The target is a glutathione transferase from Salix.

Target sequence: MPAIWQIMWSKENQRERAIEEAIQHLKTLENELKDKRFFGGETIGLVDIAANFIGFWLGAVQEASGMELVNKERFPVLCRWIDEYVNCSVVKQNLPPRDKLIAFLQSRFSASSWKY

Starting binder: QREFSEEELELAESQAKIVKKLAKERSSNVTVTVFIYEEDGHKVFAARLREGDNEYVLTLLQIP

All structures and changes in binding described here are computed, not measured.

The first variant is E7->P + K21->M, both in the binder's helix, where E7 rests on target F104 and K21 on target V90. This binder should bind about as avidly as the baseline, the starting design, which stays. P7 has no stable contact, while M21 still meets V90, suggesting that this contact needs the side chain's carbons more than its charge.

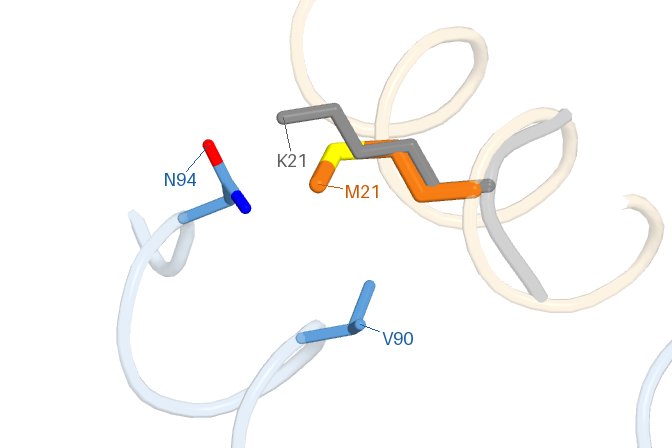
K21->M beside target V90 and N94, with the old side chain gray, the new one orange and target residues blue. Each close-up shows one of several predicted models, with close polar atoms joined by dashes; the description keeps to bonds found in a majority of the models.

L22->Y + E25->L alters the same helix. L22 sits among target I49, Y85, V90 and V91, and E25 only grazes V90. The pair presumably makes the binder inferior to the baseline and is dropped. Y22 adds target I44 and C88, and L25 settles on V90. The extra contacts bring no benefit, perhaps because tyrosine crowds a hydrophobic site that suits leucine.

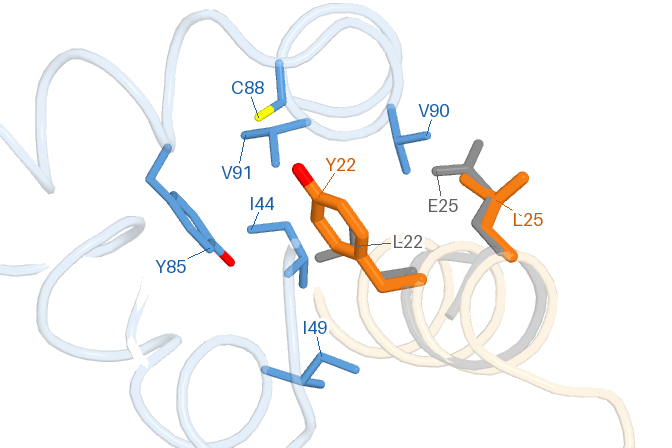
L22->Y + E25->L with target I44, I49, Y85, C88, V90 and V91.

In V30->A + L58->I, loop residue V30 brushes target L46, and L58, on the third strand, lies against target A50. The variant is predicted to be a better binder and becomes the baseline. A30 makes no lasting contact, while I58 reaches target I49 as well as A50. Isoleucine suits strands and may cover this nonpolar patch better, though neither edit is tested alone.

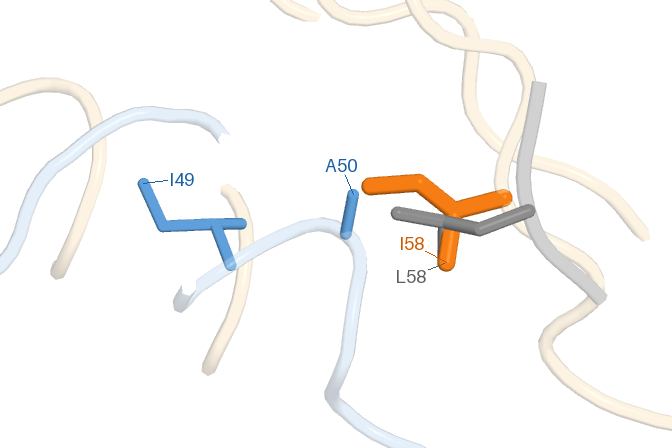
L58->I with target I49 and A50.

K17->R + E25->Y changes helix residues that respectively lean on target N94 and skim target V90. Predicted binding is unchanged, tentatively, and the baseline stays. R17 forms a hydrogen bond to N94, and Y25 finds no stable partner. The new bond may do little more than replace bonds to water.

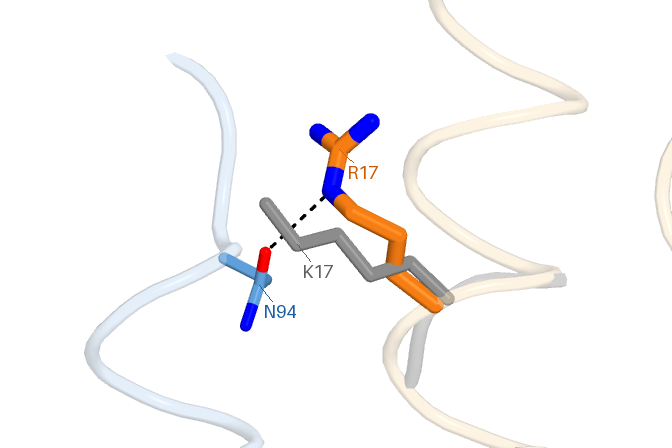
K17->R with target N94.

E39->R reverses a charge on the first strand, where E39 has no consistent contact with the target. The computed effect on binding is null, and the edit is not kept. R39 only just reaches target P2, so the position probably lies too far out for its charge to matter.

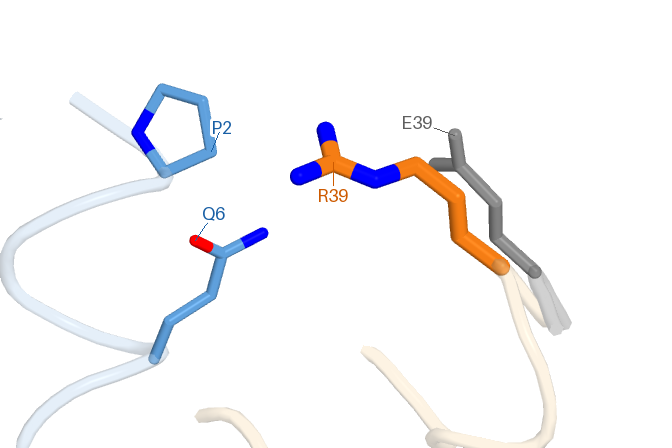
E39->R near target P2 and Q6.

L11->M + S14->D returns to the helix. L11 nestles among target W57, P96, L101 and F104, and S14 hydrogen-bonds to the backbone of target N94. The variant is expected to be just as able to bind, so the baseline holds. M11 keeps all those neighbors but P96, and D14 loses the hydrogen bond. Methionine seems an adequate hydrophobic substitute, and the serine's bond looks dispensable.

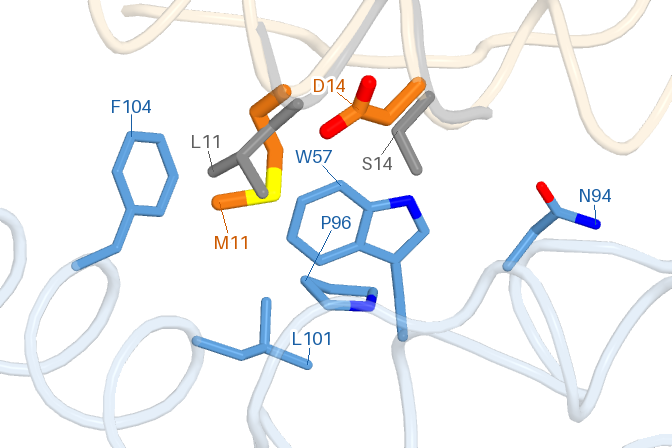
L11->M + S14->D with target W57, N94, P96, L101 and F104.

E8->D + L11->M pairs that leucine replacement with an edit at helix residue E8, which lies against target F104 and R108 and forms a salt bridge with the latter. This binder should bind about as avidly as the baseline and is set aside. D8 gives up the packing but keeps the salt bridge, and M11 again loses only P96. Binder E7 also pairs with R108, so charge may matter more than length here.

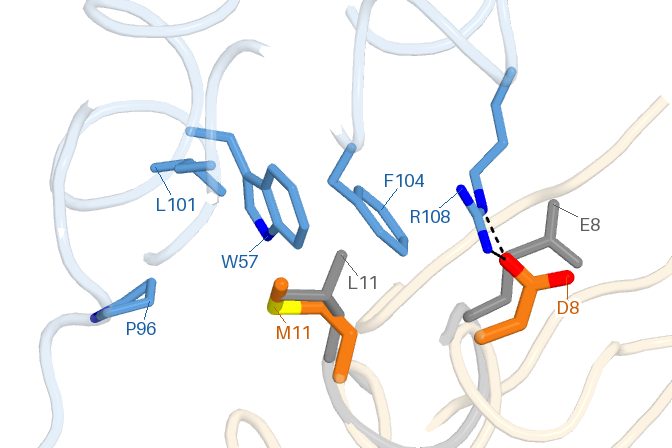
E8->D + L11->M with target W57, P96, L101, F104 and R108.

In R26->Y + I58->M, helix residue R26 rests on target G45, and I58 covers target I49 and A50. The pair presumably leaves the binder on par with the baseline, which stands. Y26 shifts to target T43 and I44, while M58 keeps the isoleucine's partners and adds target N52. Methionine appears to cover the patch adequately, unless the edits offset each other.

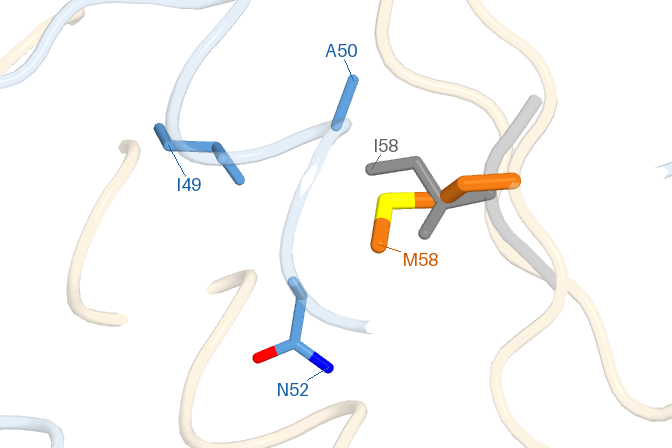
I58->M with target I49, A50 and N52.

E8->N + I58->V edits the residue bridging to target R108 and the one covering target I49 and A50. The variant is predicted to be a worse binder and is discarded. N8 loses the salt bridge and hardly reaches target F104, and V58 retains only A50. Either the missing charge or the shorter hydrophobic side chain could be responsible.

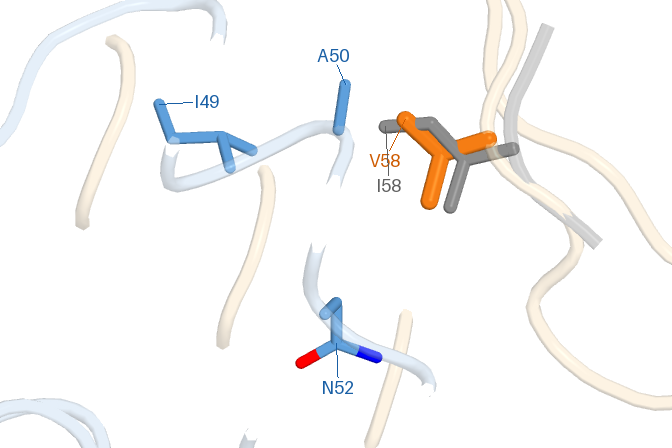
I58->V with target I49, A50 and N52.

L61->M changes a third-strand residue lying against target W5 and W57. Predicted binding improves, tentatively, and this becomes the baseline. M61 keeps W57 and trades W5 for target F104, while binder Q15 gains a hydrogen bond to W57 and binder I18 meets target F56. The gain belongs to this edit, probably because the flexible, unbranched methionine fits better between the aromatic rings.

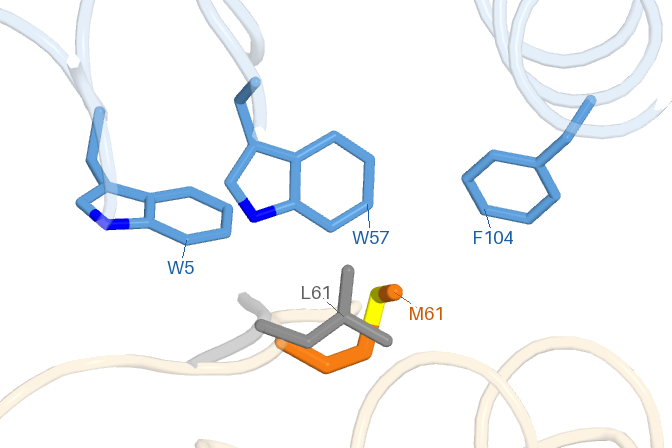
L61->M with target W5, W57 and F104.

K21->R + L49->D changes the helix lysine on target V90 and a second-strand leucine that meets target L46 and I49. The computed effect is strongly unfavorable, and neither edit is kept. R21 still lies on V90, but D49 loses I49, and binder Q15 and I18 both leave target F56. The likelier cause, though not isolated, is the cost of stripping water from a carboxylate in a hydrophobic patch.

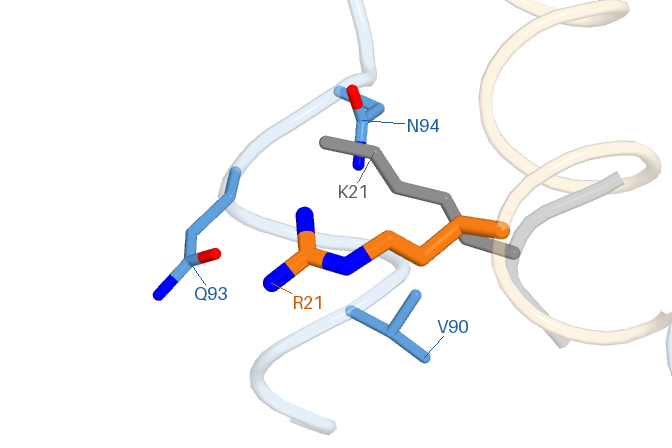
K21->R with target V90, Q93 and N94.

S14->A + R26->H replaces the helix residues that bond to the backbone of target N94 and rest on target G45 and L46. The variant is expected to be better able to bind and becomes the baseline. A14 scarcely touches N94, while H26 keeps the arginine's contacts and adds a hydrogen bond to the backbone of target I44. That bond may help, as may alanine's preference for helices, and the two cannot be separated.

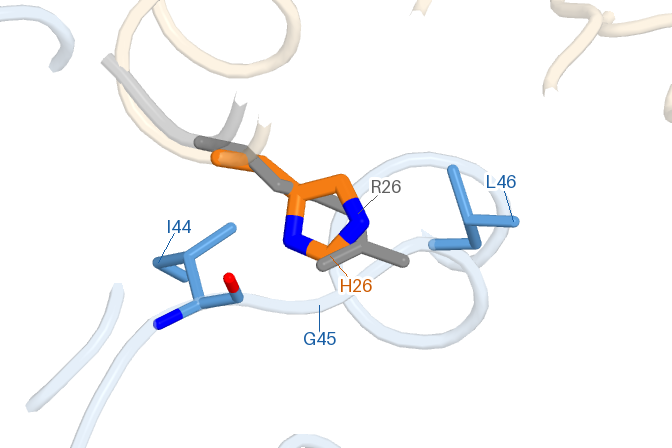
R26->H with target I44, G45 and L46.

Q15->H alters a helix residue that hydrogen-bonds to target N52 and W57 and lies against target F56 and W57. This binder should bind less avidly than the baseline, so Q15 stays. H15 keeps both hydrogen bonds and F56, but packs against N52 instead of W57. The contacts do not clearly explain the loss, though a rigid ring may fit awkwardly here.

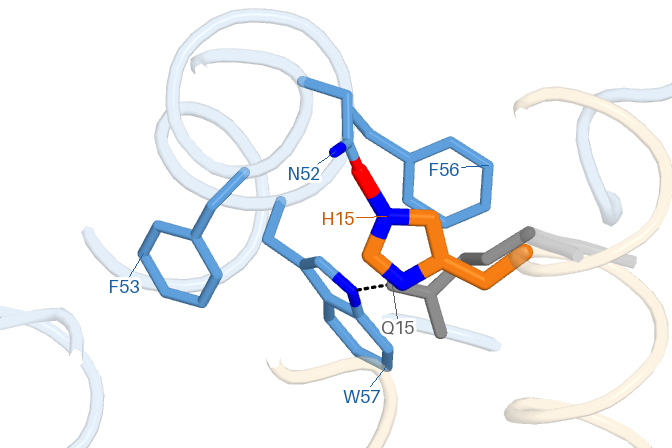
Q15->H with target N52, F53, F56 and W57.

In L11->R + P64->L, L11 sits against target W57, P96 and F104, and the C-terminal P64 against target W9. The pair presumably makes the binder inferior to the baseline and is dropped. L64 still meets W9, whereas R11 leaves W57 and P96, touching target L101 and F104. Binder E10 also loses its salt bridge to target K100. A positive charge in this hydrophobic cluster is the more plausible cause.

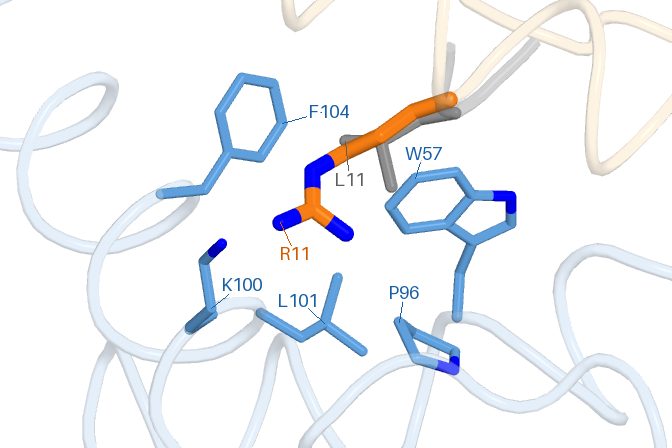
L11->R with target W57, P96, K100, L101 and F104.

Q15->N shortens the glutamine that sits among target N52, F56 and W57. The variant is predicted to be about as good a binder as the baseline, which is retained. N15 keeps the N52 hydrogen bond and the F56 contact but loses W57 altogether. Contact with W57 from this position therefore seems optional, and histidine's penalty more likely reflects its shape or chemistry.

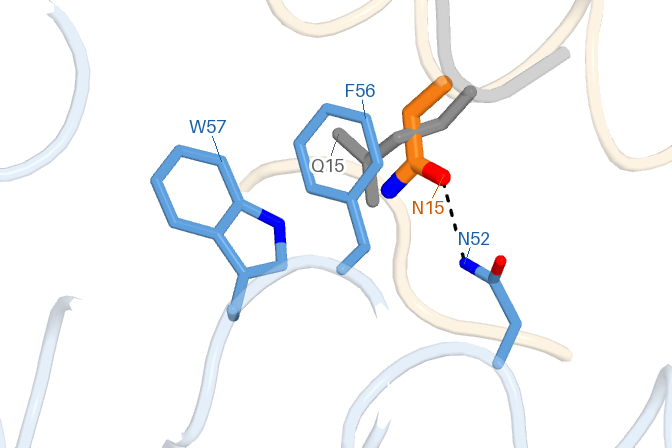
Q15->N with target N52, F56 and W57.

E7->I + T59->I changes the helix residue on target F104 and a third-strand residue that rests on target W5 and bonds to it through the backbone. Predicted binding is unchanged, tentatively, and the baseline stays. I7 adds target K100, and I59 preserves both interactions with W5, as might be expected when one beta-branched residue replaces another. Extra hydrophobicity at these sites seems to offer little.

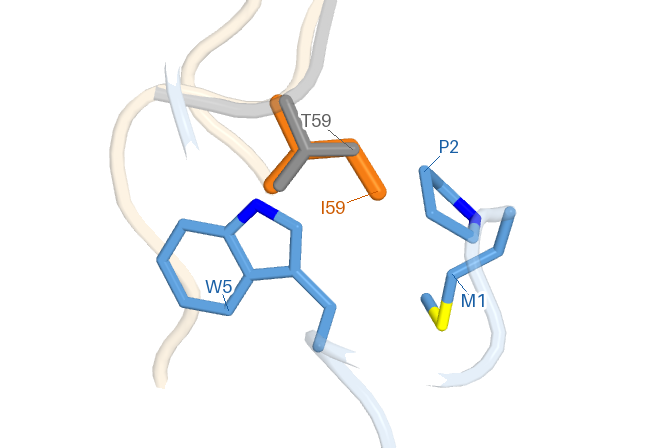
T59->I with target M1, P2 and W5.

The best design carries S14->A + R26->H + V30->A + L58->I + L61->M. It is predicted to bind far better than the starting design, and its interface is modelled with confidence.

Final binder: QREFSEEELELAEAQAKIVKKLAKEHSSNATVTVFIYEEDGHKVFAARLREGDNEYVITLMQIP

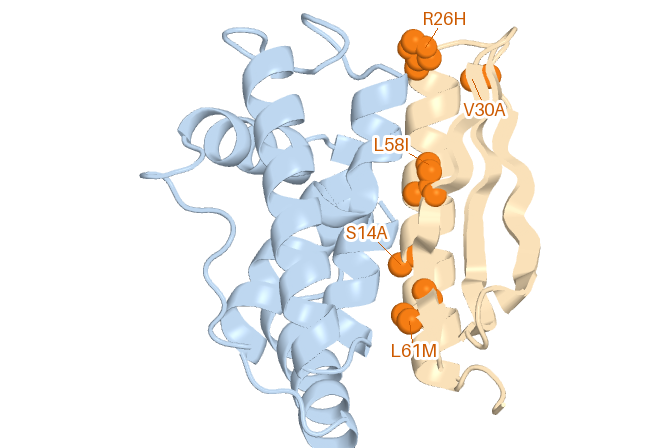
The final complex, with the target pale blue, the binder pale orange and side chains that differ from the start shown as orange spheres.

The predictions favor a binder that covers two hydrophobic regions of this target with well-fitted nonpolar side chains. Around target L46, I49, A50, Y85, V90 and V91, that means leucine at binder positions 22 and 49 and isoleucine or methionine at 58. Around target W57 and F104, it means leucine or methionine at 11 and methionine at 61, the only gain traced to a single edit. Among polar contacts, they favor an acid at binder position 8 for target R108, an amide at 15 for target N52, and histidine at 26 for the backbone of target I44, accompanied by alanine at 14. Binder positions 7, 17 and 39 appear tolerant.

The predictions disfavor histidine at 15 and, on evidence from paired edits, a charge at 11 or especially 49, tyrosine at 22, and valine at 58 combined with loss of the acid at 8.